# Tuning a helical minibinder against ribosome hibernation promoting factor

The surface this binder covers is a patch of β-strands and nearby loops on ribosome hibernation promoting factor from Gammaproteobacteria. Several phenylalanines and a tyrosine form its middle, with charged and polar side chains around the rim. The binder, a 64-residue miniprotein, lays its second and third helices across the patch.

Target sequence: MRRSFMQVPLQITLRNIDPTPAIEDRIHKKADKLSQYSDQIISCHIVVELPKRHQHQGKLYNVRINLTLPGKEFAVNRNEVEDLYVAIRNAFDDMARKVEEEMRMRMGHVKTHPELLQGEIVRLFKEKDFGFIATPDGEEFYFNAGNVVHPTFEKLEVGTTVQFIEAIGDDGAQAHRVSAKER

Starting binder: SLLEEMKKLFEELRKNPNDPKKYKNRLYIMVHKYSKARGLSDESMEKLFDFAEEEFEKVVKELQ

This is the structural model for those sequences.
Amino acid sequence: MRRSFMQVPLQITLRNIDPTPAIEDRIHKKADKLSQYSDQIISCHIVVELPKRHQHQGKLYNVRINLTLPGKEFAVNRNEVEDLYVAIRNAFDDMARKVEEEMRMRMGHVKTHPELLQGEIVRLFKEKDFGFIATPDGEEFYFNAGNVVHPTFEKLEVGTTVQFIEAIGDDGAQAHRVSAKER
Amino acid sequence: SLLEEMKKLFEELRKNPNDPKKYKNRLYIMVHKYSKARGLSDESMEKLFDFAEEEFEKVVKELQ
Repeated sequence: MRRSFMQVPLQITLRNIDPTPAIEDRIHKKADKLSQYSDQIISCHIVVELPKRHQHQGKLYNVRINLTLPGKEFAVNRNEVEDLYVAIRNAFDDMARKVEEEMRMRMGHVKTHPELLQGEIVRLFKEKDFGFIATPDGEEFYFNAGNVVHPTFEKLEVGTTVQFIEAIGDDGAQAHRVSAKER
Repeated sequence: SLLEEMKKLFEELRKNPNDPKKYKNRLYIMVHKYSKARGLSDESMEKLFDFAEEEFEKVVKELQ
């Protein structure tokens, strides 16, 4: 008989907040969902606090989560949030995205030959040296003049078909090596 | 809110000031994403980019 449960190694610290089974149970449930993204989590530490501020009328909560994978650590924060459970949920959602992205990279989604994408320039801000490329599925990628290989940024126009390499990492959806298709 | 996300980005920049271009790229992506989600006109979007750039440059000057 196989045990099917996975529990994230979790430490909970509550500061200026009375511990209740409801708070701790909610935190455990959110932390356990992280196992859907990775079975390699070494530790997870959440700090939830209610800092005292003499100028504030309401309760504003801070939540911090630190998570360790083999060879990497992540931290997320949600500060000055009026709803404690929203702060907890959003902090765990932020952490889940970081873990998912990291596990995707470790599972070989990082290519040795980055795939060329094709799109159309949909916005240009020539005075600011940046613009946006749309791919056929409607995703838009930021690029700046330094990302342009051919021709020059100044010669690009809205509607130009370009090839580019998608940036991978925390920079968001960015295009590199932007090149107009000739012919 | 956009302002809250911008403040978080600027706090990261203050902690890691060696590559401000990286944070400028992220800022423009953030503003664009916000603008698209809100259905802002091109004129309104340009005003937000102007605002965001001004705030970014204040932080960069503070770090110099």

Every structure and binding effect described here, however plausible, is computed rather than measured. Each step makes one mutation in the template, the best design so far, and compares the result with it. Mutations are always in the binder, and any residue numbered above 64 belongs to the target.

## Step 1: F49W

F49W is predicted to be very harmful. In the template, Phe49 on the binder's third helix nestles against the target's Phe125, Phe130 and Phe132. With tryptophan there, no reliable binding arrangement emerges, so there are no new contacts to inspect. The larger double ring may simply not fit among these aromatic side chains. The template keeps Phe49.

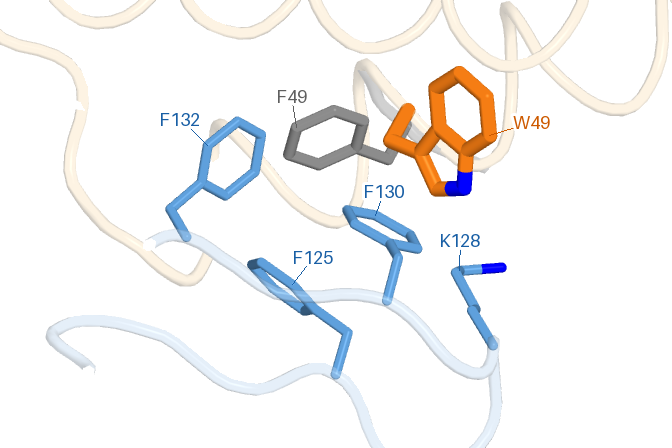
F49W laid onto the template's pose near Phe125, Lys128, Phe130 and Phe132, with the old side chain in gray, the new one in orange and target residues in blue. Throughout, dashed lines are the polar contacts of just the one model drawn; a bond that most other predictions lack is treated as absent in the text.

## Step 2: E53V

Predicted binding is essentially unchanged by E53V. Glu53, further along the third helix, forms a salt bridge with the target's Lys128, while valine makes no lasting contact. Elsewhere, the binder's Arg26 gains a salt bridge to Asp171. Either that compensates, or the original charge pair is worth little, as is common when water competes for both partners. The mutation is not adopted.

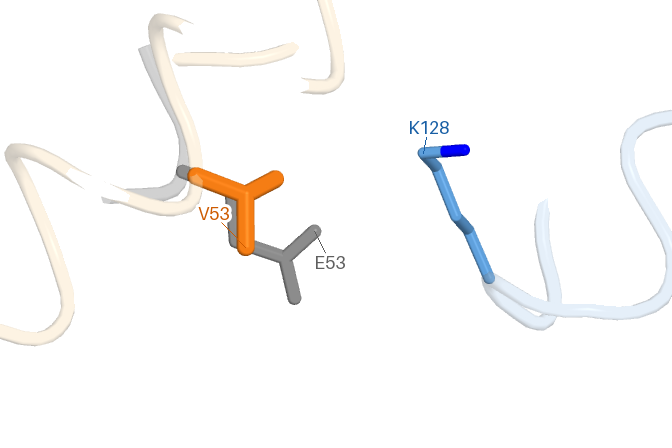
E53V beside the target's Lys128.

## Step 3: H32V

H32V is computed to be strongly unfavorable. His32, on the second helix, hydrogen-bonds to the target's Arg123 and Glu140 and rests against Phe132 and Glu140. The valine variant has no dependable pose. Histidine offers both a flat ring and polar nitrogens, which probably suits this boundary between aromatic and charged surface, whereas valine is short and cannot hydrogen-bond through its side chain. His32 stays.

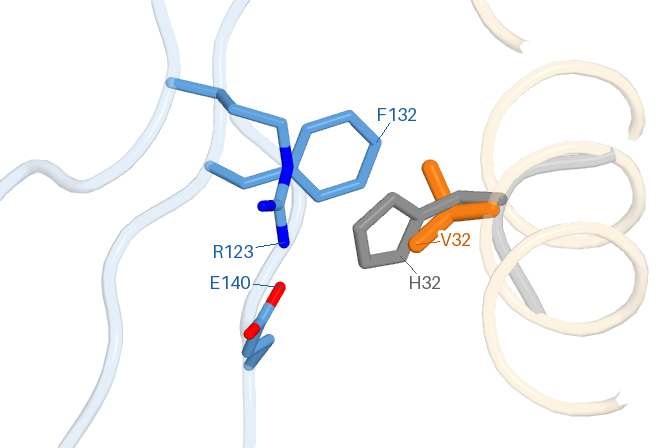
H32V laid onto the template's pose, with the target's Arg123, Phe132 and Glu140.

## Step 4: E53H

With E53H, predicted binding is much stronger. The salt bridge to the target's Lys128 gives way to packing between the histidine and that same lysine. Elsewhere, the binder's Ile29 picks up a contact with Gln174, and His32 loses its hydrogen bond to Arg123.

Lysine has a long hydrocarbon stem beneath its charge, and a ring may cover it in a way that neither glutamate nor the short valine can. The adjustments elsewhere may contribute too. This design becomes the template.

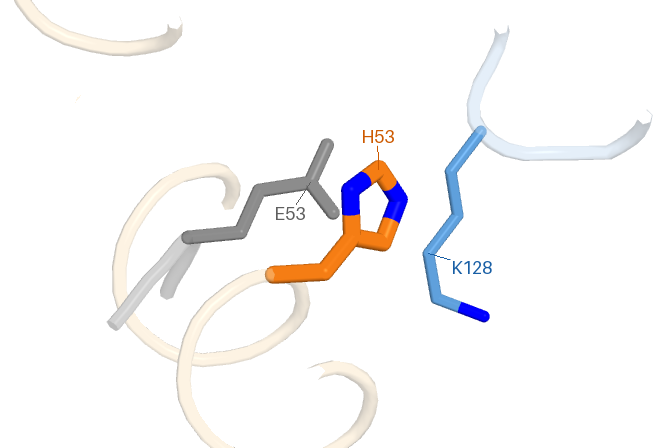
E53H next to the target's Lys128.

## Step 5: Y28M

Y28M is predicted to be helpful. Tyr28, on the second helix, lies against the target's Phe130 and Tyr142, and methionine keeps the same partners. What is new is a hydrogen bond from the binder's Lys24 to the backbone of Lys128. A slimmer, more flexible side chain may mold itself to the rings and let the helix settle where that bond can form. Met28 joins His53 in the template.

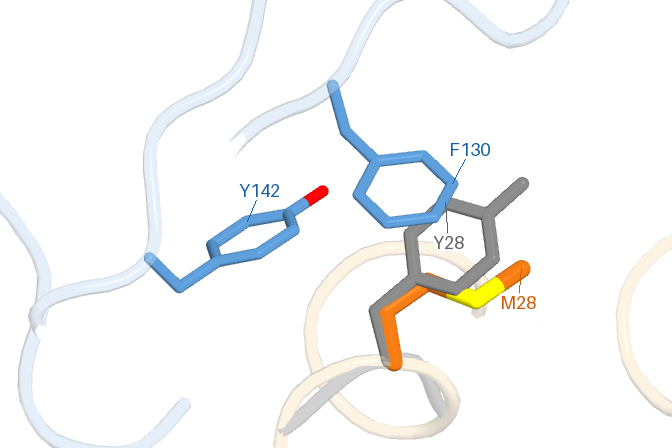
Y28M with the target's Phe130 and Tyr142, the old binder laid onto the new pose.

## Step 6: H32V

Tried on the updated template, H32V makes predicted binding far weaker. Here His32 touches the target's Phe132 and Glu140 and hydrogen-bonds only to the glutamate. The valine variant again fails to settle into a credible pose. Since the bond to Arg123 is already absent, histidine's value seems to lie with Glu140 and Phe132. The template is unchanged.

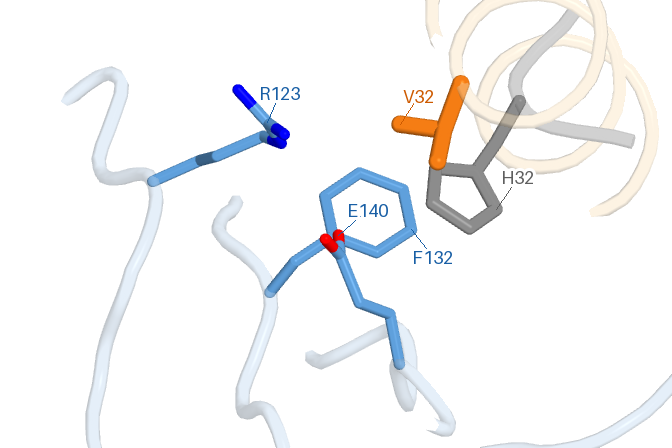
H32V among the target's Arg123, Phe132 and Glu140.

## Step 7: K21Q

K21Q is computed to be favorable. Lys21 sits on the second helix at the fringe of the interface, grazing the target's Asn144 and Gly146. Glutamine is just as loosely engaged, brushing Tyr142 and Asn144. Such faint contacts do not explain the gain, though a neutral amide may be more comfortable than a charge at this polar edge. Gln21 is carried forward.

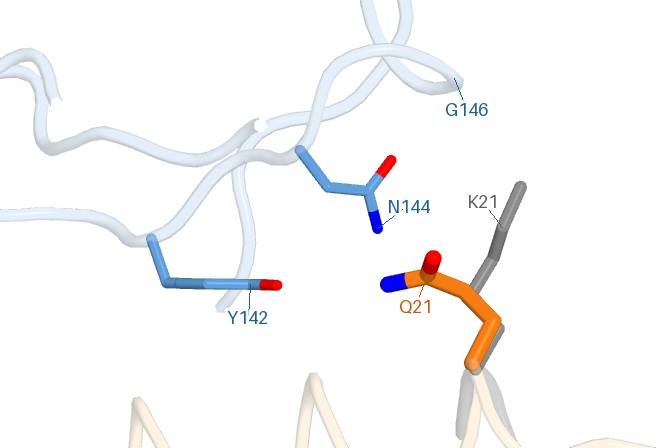
K21Q near the target's Tyr142, Asn144 and Gly146.

## Step 8: N25D

Predicted binding drops sharply with N25D. Asn25, on the second helix, hydrogen-bonds to the target's Tyr142 and Asn144 and leans on the tyrosine. Aspartate retains these contacts, but the binder shifts on the target.

The two side chains are nearly the same shape, so chemistry is the likely cause. Asparagine can both donate and accept hydrogen bonds, while aspartate only accepts them and carries a charge that is costly to shield from water. Asn25 remains.

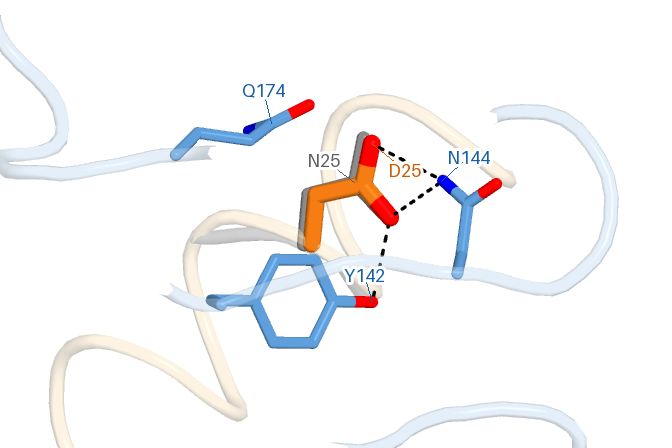
N25D with the target's Tyr142, Asn144 and Gln174.

## Step 9: H32V

On the template that now includes Gln21, H32V is predicted to be severely harmful. This time there is a pose to examine, although it is displaced. Valine still touches the target's Phe132, but the packing and hydrogen bond with Glu140 are gone, and the binder's Ile29 gains a contact with Gly172. Hydrophobic contact alone appears insufficient at position 32, which keeps its histidine.

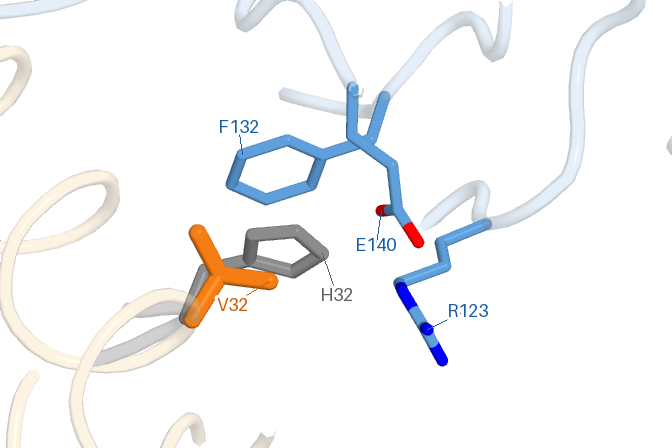
H32V with the target's Arg123, Phe132 and Glu140, the old binder laid onto the new pose.

## Step 10: D42Q

D42Q weakens predicted binding. In the current template, Asp42 on the third helix forms a salt bridge with the target's Arg123, which glutamine only skims. The negative charge probably earns its place, perhaps all the more because the binder's positive Lys36 also lies near that arginine. Asp42 is retained.

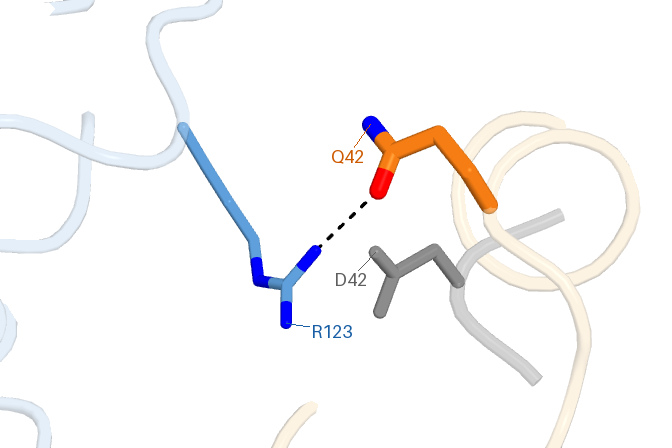
D42Q beside the target's Arg123.

## Step 11: H53E

H53E, which restores the starting residue, is computed to be highly unfavorable. Packing against the target's Lys128 reverts to a salt bridge, and the binder's His32 regains its hydrogen bond to Arg123. However, the pose moves, and Lys24 loses its bond to the Lys128 backbone.

This agrees with step 4 and suggests that His53 helps set the position of the whole binder. An obvious charge pair is not necessarily the best use of a site. His53 stays.

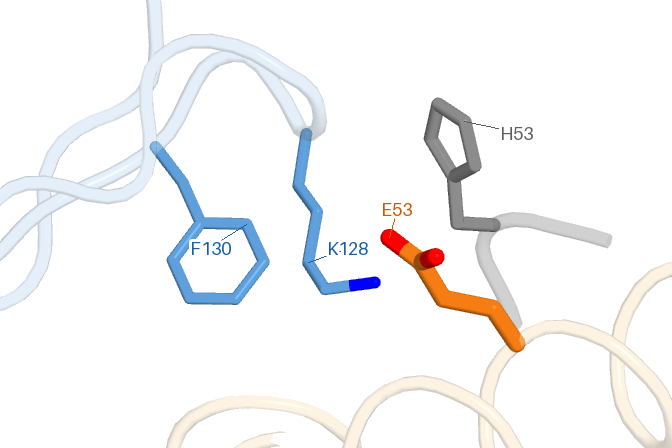
H53E near the target's Lys128 and Phe130.

## Step 12: Q21D

Predicted binding is weaker with Q21D. Glutamine lightly touches the target's Tyr142 and Asn144, whereas the shorter aspartate has no consistent partner. Both lysine and aspartate have now fared worse than glutamine, which fits a preference for a neutral side chain, though the contacts are too slight to be sure. The template keeps Gln21.

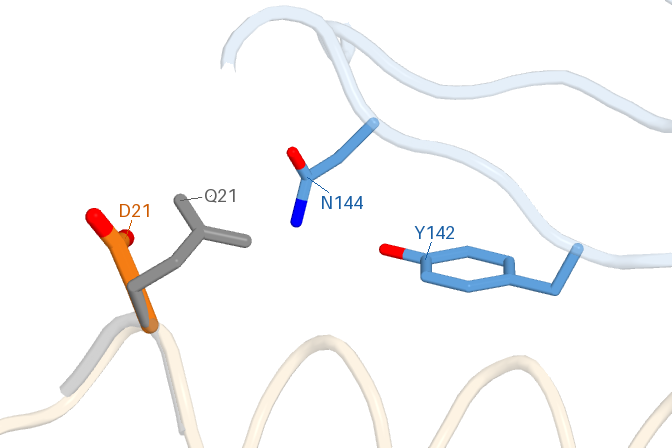
Q21D near the target's Tyr142 and Asn144.

## Step 13: K24V

K24V is predicted to do substantial harm. Lys24 reaches from the second helix to hydrogen-bond with the backbone of the target's Lys128. Valine makes only a glancing contact with Tyr142, and the binder changes position. The lost bond may act as a tether, and valine's branched shape is also a poor match for a helix. The mutation is discarded.

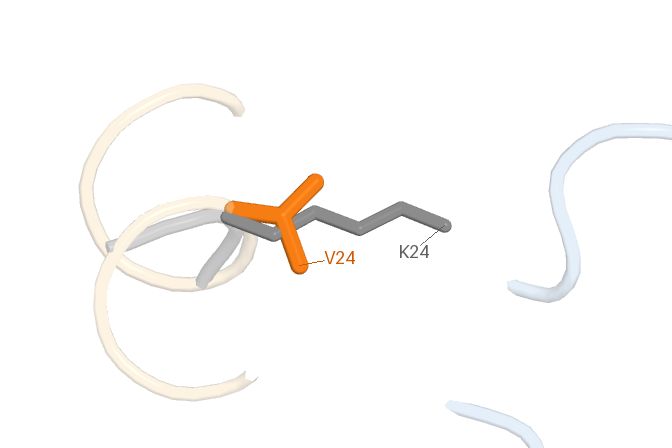
K24V with the old binder laid onto the new pose and no target residue close enough to be drawn.

## Step 14: F49V

With F49V, predicted binding is far weaker. Phenylalanine contacts the target's Phe125, Phe130 and Phe132. Valine still meets Phe125 and Phe130 and adds Lys128, but no longer reaches Phe132. It probably leaves the aromatic site underfilled, so being hydrophobic is not enough. Phe49 is kept.

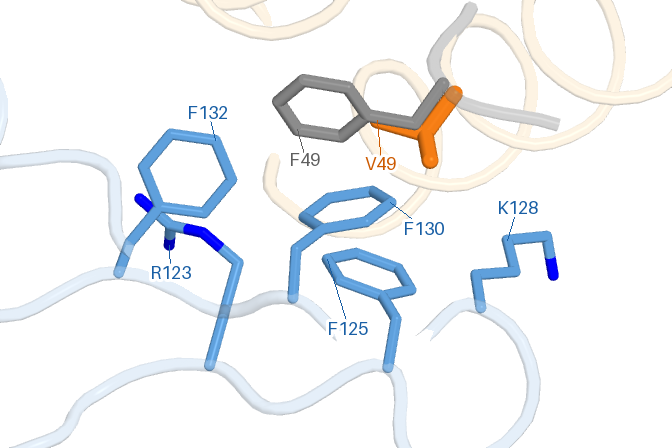
F49V among the target's Arg123, Phe125, Lys128, Phe130 and Phe132.

## Step 15: F49Y

F49Y is computed to be very unfavorable. Tyrosine sits against the same target residues as phenylalanine, namely Phe125, Phe130 and Phe132, so the contacts alone do not account for the loss. Its added hydroxyl may crowd the site or be buried without a partner. Together with tryptophan and valine, this suggests a site that is particular about both size and polarity. The template does not change.

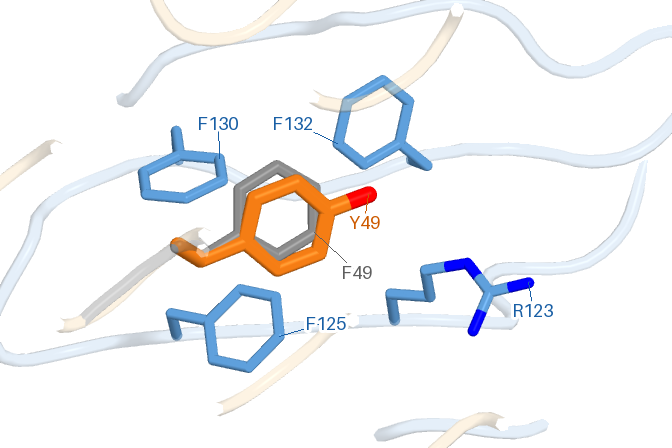
F49Y with the target's Arg123, Phe125, Phe130 and Phe132, the old binder laid onto the new pose.

## Step 16: I29E

I29E is predicted to be seriously harmful. Ile29, on the second helix, fits against the target's Tyr142, Asp171 and Gln174. With glutamate, no trustworthy pose is found. The mutation would trade a nonpolar contact for a negative charge close to Asp171, so repulsion and the cost of burying that charge are both plausible causes. Ile29 remains.

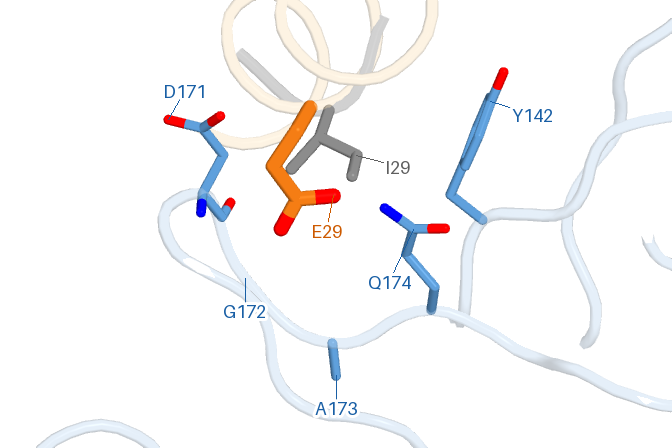
I29E laid onto the template's pose, with the target's Tyr142, Asp171, Gly172, Ala173 and Gln174.

## Step 17: K36I

K36I is predicted to be harmless, with no real gain either. Lys36, on the second helix, forms a salt bridge with the target's Glu140 but also sits near the like-charged Arg123. Isoleucine engages neither. Losing an attraction and a repulsion together may roughly cancel out, and the template keeps its lysine.

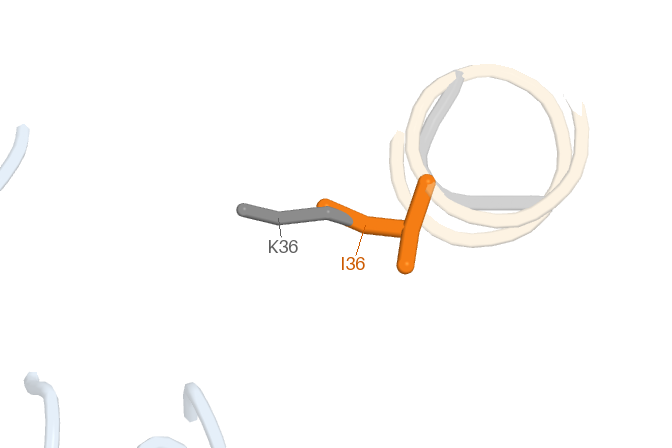
K36I with the old binder laid onto the new pose and no target residue near enough to be shown.

## Step 18: R38K

R38K leaves predicted binding about where it was. Arg38, on the second helix, has no persistent contact with the target, and lysine merely brushes Glu82. Exchanging one positive side chain for another outside the main interface would be expected to matter little. The mutation is not taken up.

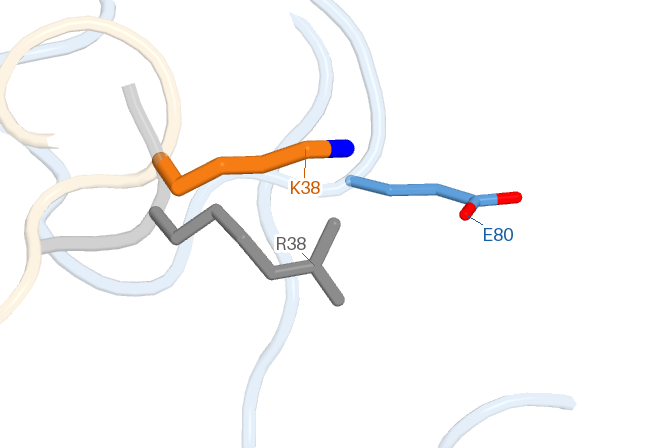
R38K with the target's Glu80.

## The final design

The best design overall carries K21Q, Y28M and E53H. Its predicted binding is much stronger than that of the starting binder, and its interface is modelled with confidence.

Final binder: SLLEEMKKLFEELRKNPNDPQKYKNRLMIMVHKYSKARGLSDESMEKLFDFAHEEFEKVVKELQ

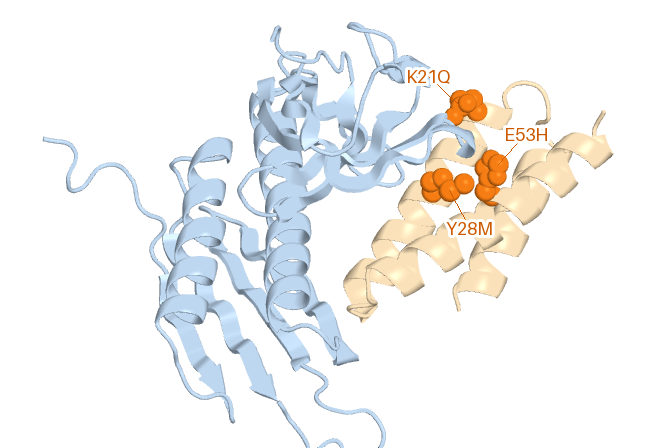
The whole final complex, with the target in pale blue, the binder in pale orange and the side chains that differ from the start as orange spheres.

## What this target wants from a binder

At the aromatic center, the predictions favor phenylalanine at binder position 49, against the target's Phe125, Phe130 and Phe132. They prefer methionine to tyrosine at 28, against Phe130 and Tyr142, and isoleucine to glutamate at 29, between Tyr142, Asp171 and Gln174.

Around that center, they favor specific polar side chains: histidine at 32 for Glu140 and Phe132, asparagine at 25 for Tyr142 and Asn144, and aspartate at 42 for Arg123. The target's Lys128 is best served by histidine at 53 against the residue and lysine at 24 bonding to its backbone. At the fringe, neutral glutamine does best at 21, while 36 and 38 tolerate the replacements tried.

The predictions argue against a larger, smaller or more polar residue at 49, valine at 24 or 32, and negative charge at 21, 25 or 29. They also argue against glutamate at 53, even though it forms a salt bridge there.